Client: The target is an HPr domain-containing protein from Eubacteriales, possibly just one domain of it: MSKKELVVGTSLVERPIAMLVQTAGRYASELHLQMDNKNINLKSIMGVISIGNLVGHDVVISADGPDEEEALEAIVEFLS

The starting binder is an antibody Fv: VH: DVQLQESGPSLVKPSQTLSLTCSVTGDSSTSDDWSWIRKFPGNRLEYMGYVDFDGEAYYNPSLKSRISITRDTSKNQYYLDLNSVTTEDTATYYCANDQFEYWGQGTLVTVSA VL: DIVLTQSPATLSVTPGNSVSLSCRASQSGYSIFHWYQQKSHESPRLLIKYASTRASGIPSRFSGSGSGTDFTLSINSVETEDFGMYFCQQLPSNNSTFGGGTKLEIK

The predicted pose of the binder on its target:
């Protein structure tokens, strides 16, 4: 399992939240976003829609699986 | 690949609780979210809700007072309980994964006195 | 609530011809829009995800397009295996909504 803490950047302003789910779906690893007391499966369409505005929030991204390093890097880049 | 199978009674009496199980096998992950959908006579589909990785559930507002969706991670099973059923709850019930790519075969539940 | 209106309700076609199925949303705001095929006695099969991306294993004769409130599923050169029901789905905040379906039948 690999983890990364970050503050969600302004790149998300120009990208639909649906693209985050699509990006997560390209990887075999489990992908999760933790914000405050919420833990969201990034492959879950309903879950990702439910989190609302992420820009400026402190989050922890975790990846666990055969491609976890690539998956983590892709999600972190998406959110930067 | 992931395979899903719904199971439970095919006949339920009005005012009882409808209880169904979704069993997930194959290349599945215990952290995935799982949804329940039903199809009424006349081909109308209704999204019922899902249970997330942490066991928290989210429901269609039209069902919120009657529905419970839970999971047992150790068995890779996901449960639907629908309370106080009426004949209007007669439908084919499906479970599906978080990207709606894998669906169970469906189970017909008839609510009849 | 979002309402998806599919048209036509029934579409009769001779195999080999091409067709377009329409789904209109009462509100816009998301690109999370899926198309499904359901044949008699089968579960729904995901055809098109995110309005225009074919799901795994779906033949190239299926394509999706549209944005905002108007979405189209196109089937180029319909084959006999394509007959059945077609549903659209839009995933707005808090709810997933399905259209009423289009029945594709042999002419």
């Amino acid at each position: 399992m690999s983890k990364k803490e970050l503050v969600v950047g302004t790149s998300l302003v120009e990208r639909p939240i649906a693209m985050l789910v699509q990006t997560a779906g390209r990887y075999a690893s489990e992908l999760h976003l933790q914000m405050d007391n919420k833990n969201i499966n990034l492959k879950s369409i309903m879950g990702v829609i439910s989190i609302g505005n992420l820009v400026g929030h402190d989050v922890v991204i975790s990846a666990d699986g055969p491609d976890e390093e690539e998956a983590l890097e892709a999600i972190v880049e998406f959110l930067s | 690949d992931v395979q899903l199978q719904e199971s439970g009674p095919s006949l339920v009496k009005p005012s009882q609780t409808l209880s169904l199980t979704c069993s997930v096998t194959g290349d599945s992950s215990t952290s995935d979210d799982w949804s329940w959908i039903r199809k009424f006579p006349g081909n109308r589909l209704e999204y019922m809700g899902y249970v997330d990785f942490d066991g928290e559930a989210y429901y269609n507002p039209s069902l919120k007072s009657r529905i419970s969706i839970t999971r047992d991670t150790s068995k890779n099973q996901y449960y639907l309980d629908l309370n106080s059923v009426t004949t209007e709850d007669t439908a084919t019930y499906y479970c599906a994964n978080d990207q709606f790519e894998y669906w169970g075969q469906g189970t017909l539940v008839t609510v009849s006195a | 609530d979002i309402v998806l209106t599919q048209s036509p309700a029934t579409l009769s076609v001779t195999p080999g011809n091409s067709v377009s199925l329409s789904c209109r949303a009462s509100q816009s705001g998301y690109s999370i829009f899926h198309w499904y095929q359901q044949k008699s006695h089968e579960s729904p099969r995901l055809l098109i995800k995110y309005a225009s991306t074919r799901a795994s294993g779906i033949p190239s004769r299926f394509s999706g397009s549209g944005s905002g409130t108007d979405f189209t599923l196109s089937i180029n050169s319909v084959e006999t295996e394509d007959f059945g029901m077609y549903f659209c789905q839009q995933l707005p905040s808090n709810n997933s909504t399905f259209g009423g379906g289009t029945k594709l039948e042999i002419k």

What is the site like?

Consultant: Its helical part includes Ala18, Gln22, Ile45, Met46, Ile49 and Ser50. Strands contribute Glu30, His32, Asn39, Ile40 and Asn41, and loops add Lys43, Ser44, Gly52 and Asn53. Target residues carry no prefix, while H: and L: mark the antibody's heavy and light chains, each numbered sequentially. All structures and binding changes here are computed, with nothing measured at the bench. The starting antibody has no reliable placement on the target.

Client: What does aspartate in place of H:Ser31, in CDR-H1, do?

Consultant: Predicted binding is stronger, making this variant the running best. The antibody now settles into place, with H:Asp31 hydrogen-bonding to His32 and Asn41 and resting against Glu30 and His32. Those bonds seem to outweigh having two negative charges close together.

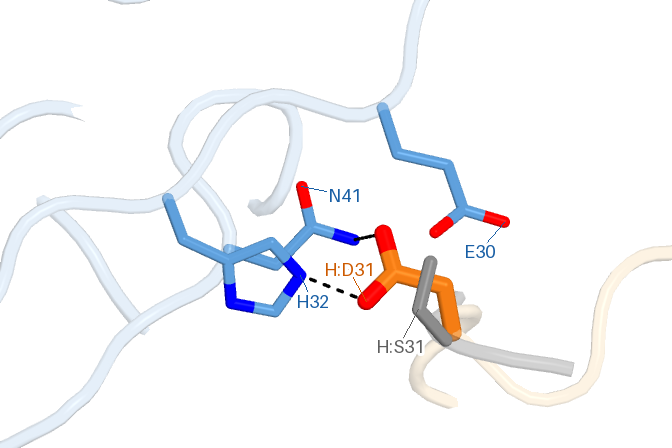
Aspartate in place of H:Ser31 beside Glu30, His32 and Asn41, with the old side chain gray, the new one orange and target residues blue. Dashes in these pictures mark polar contacts in a single prediction; the description keeps to bonds found in a majority of the models.

Client: And isoleucine in place of L:Leu91, in CDR-L3?

Consultant: Computed binding hardly moves, so leucine stays. Leucine lies against Ile45, and isoleucine also reaches Met46 and Ile49. Either hydrophobic shape appears to suit this patch.

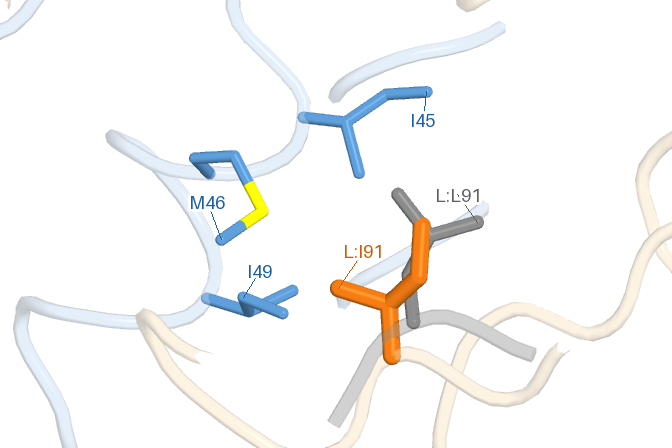
Isoleucine in place of L:Leu91, with Ile45, Met46 and Ile49.

Client: How about methionine in place of H:Tyr50, in CDR-H2?

Consultant: Predicted binding is far weaker, and the mutation is dropped. Tyrosine rests on Met46, whereas the variant cannot be placed with confidence. Hydrophobic character alone is apparently not enough here.

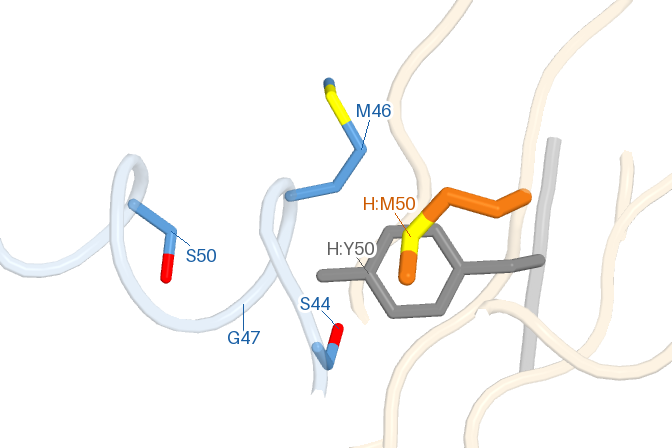
Methionine in place of H:Tyr50, with Ser44, Met46, Gly47 and Ser50.

Client: What about glycine in place of H:Asp98, in CDR-H3?

Consultant: Computed binding goes down, so aspartate remains. It hydrogen-bonds to Asn41 and sits against Ser44, and with glycine the docking becomes uncertain. Glycine probably removes a polar anchor and may loosen the loop.

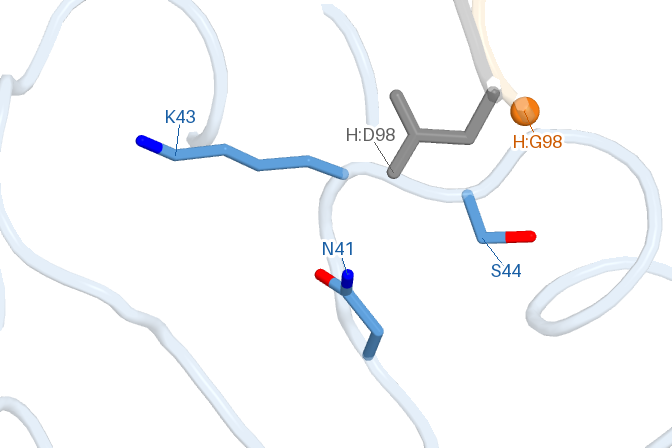
Glycine in place of H:Asp98, with Asn41, Lys43 and Ser44.

Client: What happens with isoleucine in place of H:Tyr50, plus tryptophan in place of H:Gln99 in CDR-H3?

Consultant: Computed binding goes down sharply, and neither is kept. Tyrosine meets Met46 and glutamine grazes Lys43 and Ile45, but the variant has no dependable binding position. Losing the ring or adding bulk could be responsible, and the pair doesn't separate them.

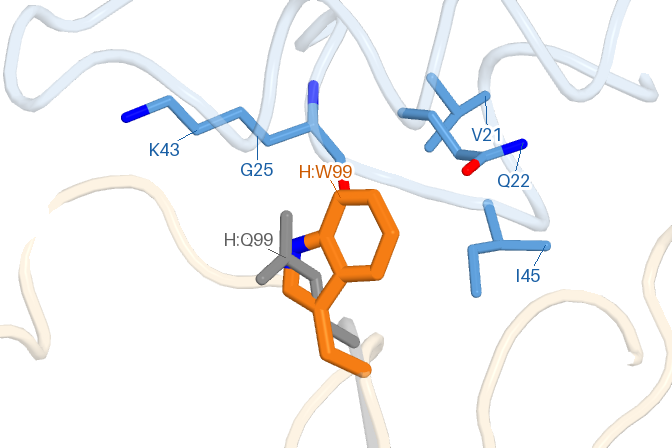
Tryptophan in place of H:Gln99, with the variant laid onto the earlier design's pose near Val21, Gln22, Gly25, Lys43 and Ile45.

Client: And aspartate in place of L:Ser93, in CDR-L3?

Consultant: Predicted binding is about the same, so serine stays. It only brushes Met46, Ile49 and Ser50, and aspartate makes no consistent contact, suggesting a peripheral position.

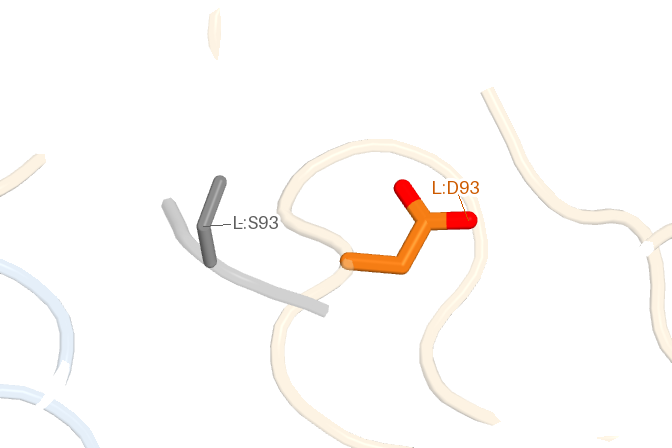
Aspartate in place of L:Ser93, with the old binder laid onto the new pose and no target residue near enough to draw.

Client: What does alanine in place of H:Asp32, in CDR-H1, do?

Consultant: It leaves computed binding level and isn't adopted. Both residues just skim Asn41, so this carboxylate looks dispensable. H:Asp98 gains a backbone-to-backbone hydrogen bond with Ile45, without evident benefit.

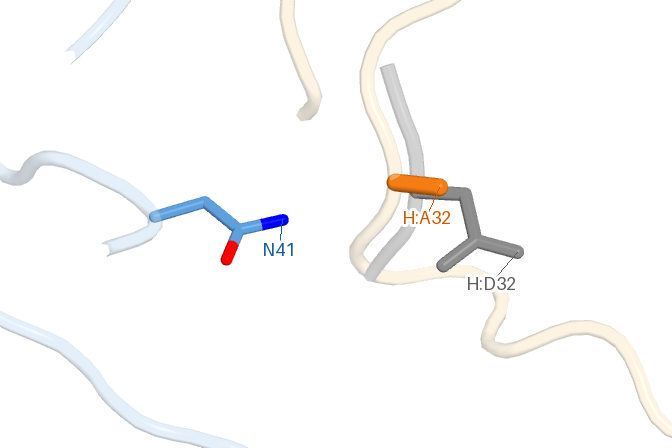
Alanine in place of H:Asp32, with Asn41.

Client: And next door, serine in place of H:Asp33?

Consultant: There is no real change in predicted binding, and the running best stands. Aspartate's hydrogen bond to Ser44 gives way to serine's contact with Met46, which H:Phe100 also reaches, while H:Ser29 loses a hydrogen bond to Glu30. Gains and losses may cancel.

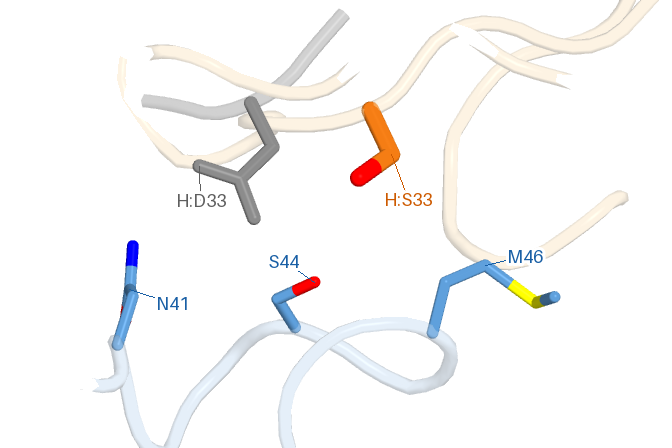
Serine in place of H:Asp33, with Asn41, Ser44 and Met46.

Client: How about isoleucine in place of L:Pro92, in CDR-L3?

Consultant: Computed binding goes up, giving a new running best. Both residues merely graze Ile49, so direct contact doesn't explain it. Elsewhere, L:Tyr30 now meets Gly52, L:Tyr50 meets Ile45 and L:Leu91 meets Met46, while a few heavy-chain contacts lapse. Removing proline's backbone constraint may let the light chain sit better.

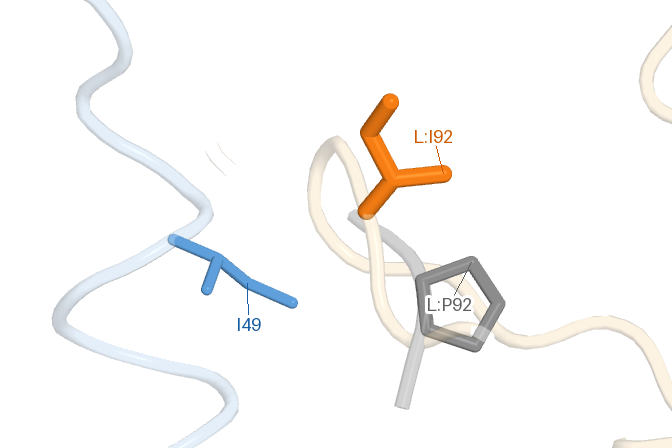
Isoleucine in place of L:Pro92, with Ile49.

Client: What if serine goes back in place of H:Asp31?

Consultant: Predicted binding is weaker, so aspartate is retained. Its hydrogen bonds to His32 and Asn41 disappear, and serine finds no lasting contact. H:Asp32 picks up a bond to Asn41, apparently too little to compensate.

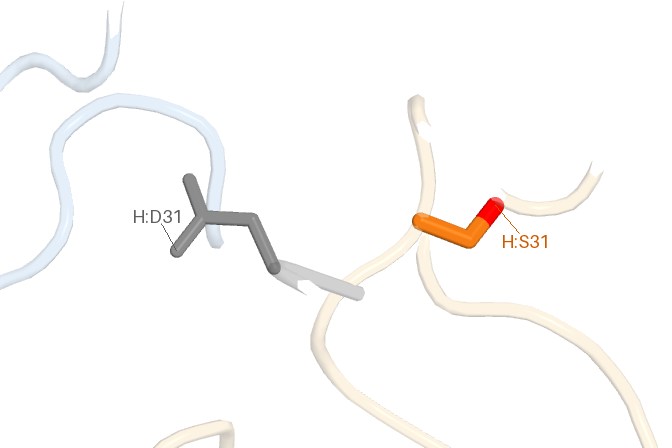
Serine in place of H:Asp31, with the old binder laid onto the new pose and no target residue within drawing range.

Client: And histidine in place of H:Gln99?

Consultant: This variant has stronger predicted binding and becomes the running best. Like glutamine in the preceding running best, histidine hydrogen-bonds to the Lys43 backbone and lies against Ile45. H:Asp31 actually loses hydrogen bonds to His32 and Asn41, so the contacts don't account for the gain. The compact ring may simply fit better.

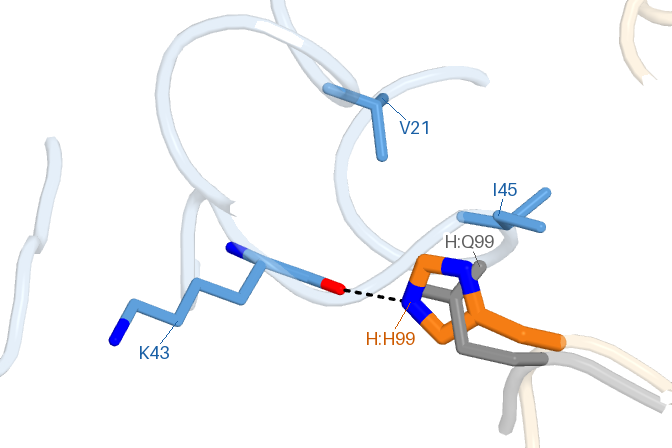
Histidine in place of H:Gln99, with Val21, Lys43 and Ile45.

Client: What about glutamate in place of both H:Asp33 and, in CDR-H2, H:Asp54?

Consultant: Computed binding goes up, and both enter the running best. H:Glu33 keeps the hydrogen bond to Ser44. H:Glu54 touches and hydrogen-bonds to Asn39, where aspartate had no stable partner. H:Asp31 regains its bonds to His32 and Asn41, and H:Phe53 meets Ile40. Longer reach plausibly helps, though neither mutation can be credited alone.

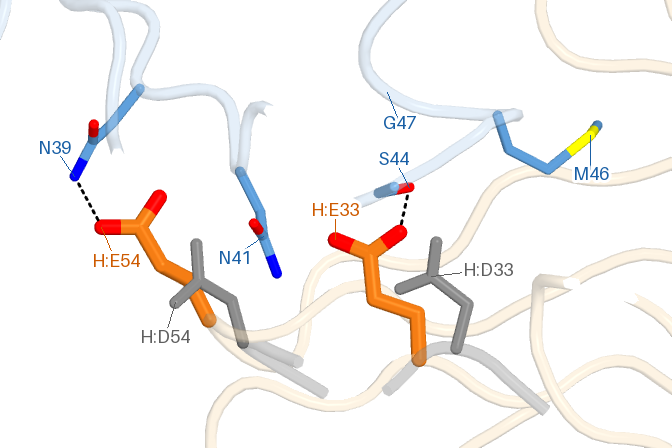
Glutamate in place of H:Asp33 and H:Asp54, with Asn39, Asn41, Ser44, Met46 and Gly47.

Client: And glutamine in place of H:Tyr50, with isoleucine in place of L:Leu91?

Consultant: Predicted binding holds steady, and neither is carried forward. Glutamine still touches Met46, and isoleucine keeps leucine's contacts with Ile45 and Met46. H:Tyr58 newly meets Met46 and hydrogen-bonds to Ser50, perhaps compensating, while L:Tyr30 loses its packing against Asn53. In this setting, the H:Tyr50 ring is replaceable.

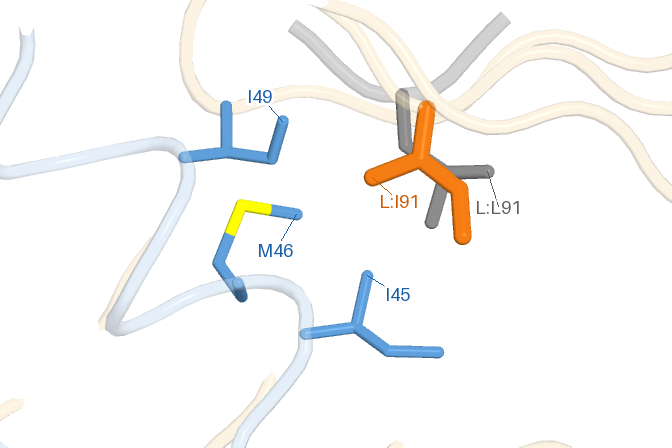
Isoleucine in place of L:Leu91, with Ile45, Met46 and Ile49.

Client: What does glutamine in place of L:Leu91 do?

Consultant: Computed binding goes down, so leucine stays. Glutamine touches the same Ile45 and Met46, but a polar amide probably pays for giving up water against these hydrophobic side chains.

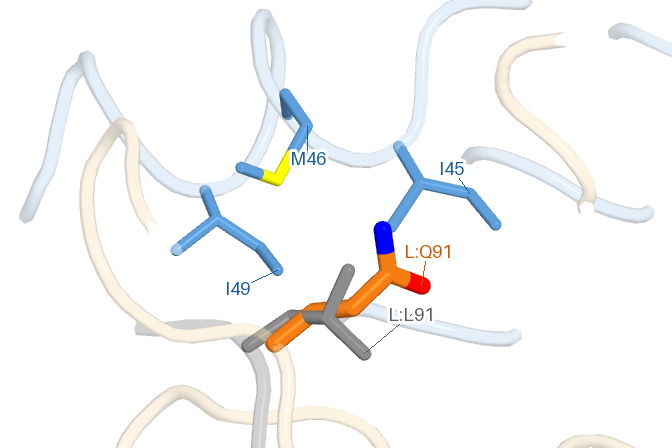
Glutamine in place of L:Leu91, with Ile45, Met46 and Ile49.

Client: How about threonine in place of L:Asn95, in CDR-L3?

Consultant: Predicted binding is essentially unchanged, and asparagine remains. Both have only glancing contact with Met46 and Ile49, so little seems to be at stake.

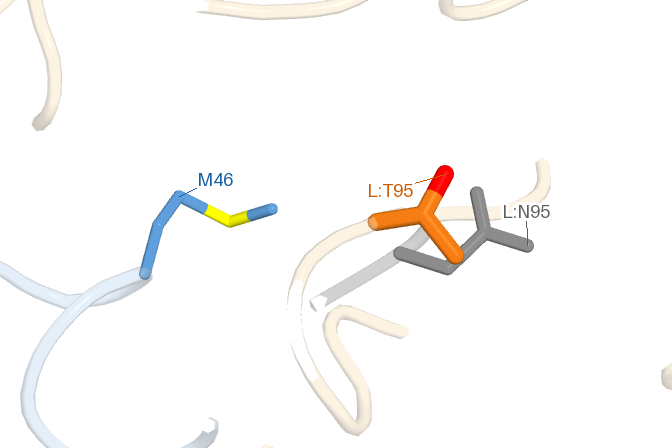
Threonine in place of L:Asn95, with Met46.

Client: And serine in place of L:Asn94, in the same loop?

Consultant: Computed binding stays about where it is, as does the running best. Asparagine rests against Ser50, while the shorter serine only skims Met46, Ile49 and Ser50. The firmer contact seems to add little.

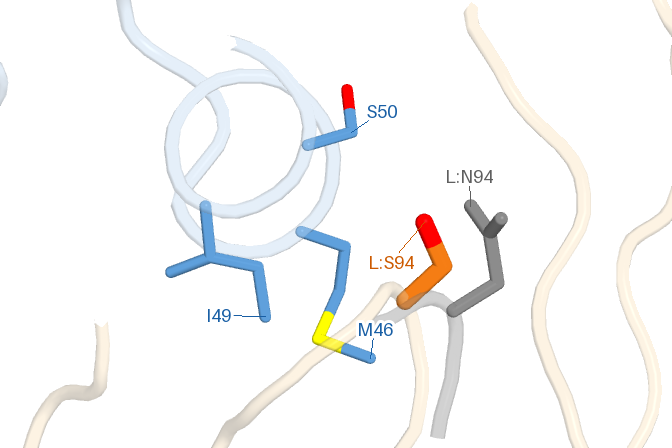
Serine in place of L:Asn94, with Met46, Ile49 and Ser50.

Client: What about isoleucine in place of L:Leu91, with glycine in place of L:Asn94?

Consultant: The pair makes no appreciable difference to predicted binding and isn't kept. Isoleucine adds Ile49 to leucine's Ile45 and Met46 contacts, while glycine trades asparagine's packing on Ser50 for faint touches. That fits the tolerance each position shows separately.

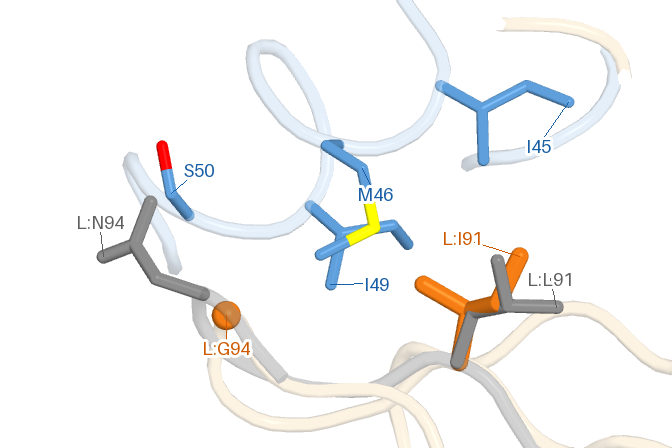
Isoleucine in place of L:Leu91 and glycine in place of L:Asn94, with Ile45, Met46, Ile49 and Ser50.

Client: Which design is best overall?

Consultant: The one carrying H:Asp31, H:Glu33, H:Glu54, H:His99 and L:Ile92. Its predicted binding is far stronger than the starting antibody's, with moderate confidence in the modelled interface. Its sequence is: VH: DVQLQESGPSLVKPSQTLSLTCSVTGDSSTDDEWSWIRKFPGNRLEYMGYVDFEGEAYYNPSLKSRISITRDTSKNQYYLDLNSVTTEDTATYYCANDHFEYWGQGTLVTVSA VL: DIVLTQSPATLSVTPGNSVSLSCRASQSGYSIFHWYQQKSHESPRLLIKYASTRASGIPSRFSGSGSGTDFTLSINSVETEDFGMYFCQQLISNNSTFGGGTKLEIK

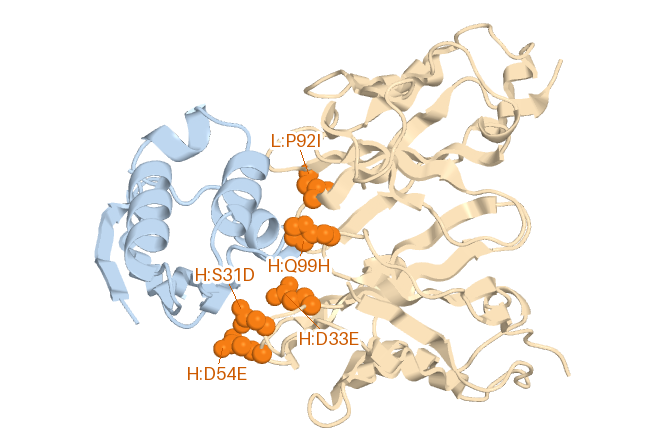
The whole final complex, with the target pale blue, the binder pale orange and side chains that differ from the start as orange spheres.

Client: So what does this target want from a binder?

Consultant: The predictions favor hydrogen-bonding side chains along the strands and the adjoining loop: H:Asp31 at His32 and Asn41, H:Asp98 at Ser44, and H:His99 at the Lys43 backbone. The glutamate pair fits this pattern, with H:Glu33 at Ser44 and H:Glu54 at Asn39, and H:Phe53 lies across the strands.

On the helical side they favor hydrophobic cover. Leucine or isoleucine suits L:91 against Ile45 and Met46, with isoleucine preferred to proline beside it at L:92. H:Tyr47 and H:Tyr50 also cover Met46, while L:Ile32 and L:Tyr50 extend the contact to Ala18, though of these only H:Tyr50 is varied. H:32 and L:93 through L:95 tolerate the substitutions tried.

The predictions argue against serine at H:31, glycine at H:98, glutamine at L:91, methionine at H:50, and isoleucine at H:50 combined with tryptophan at H:99.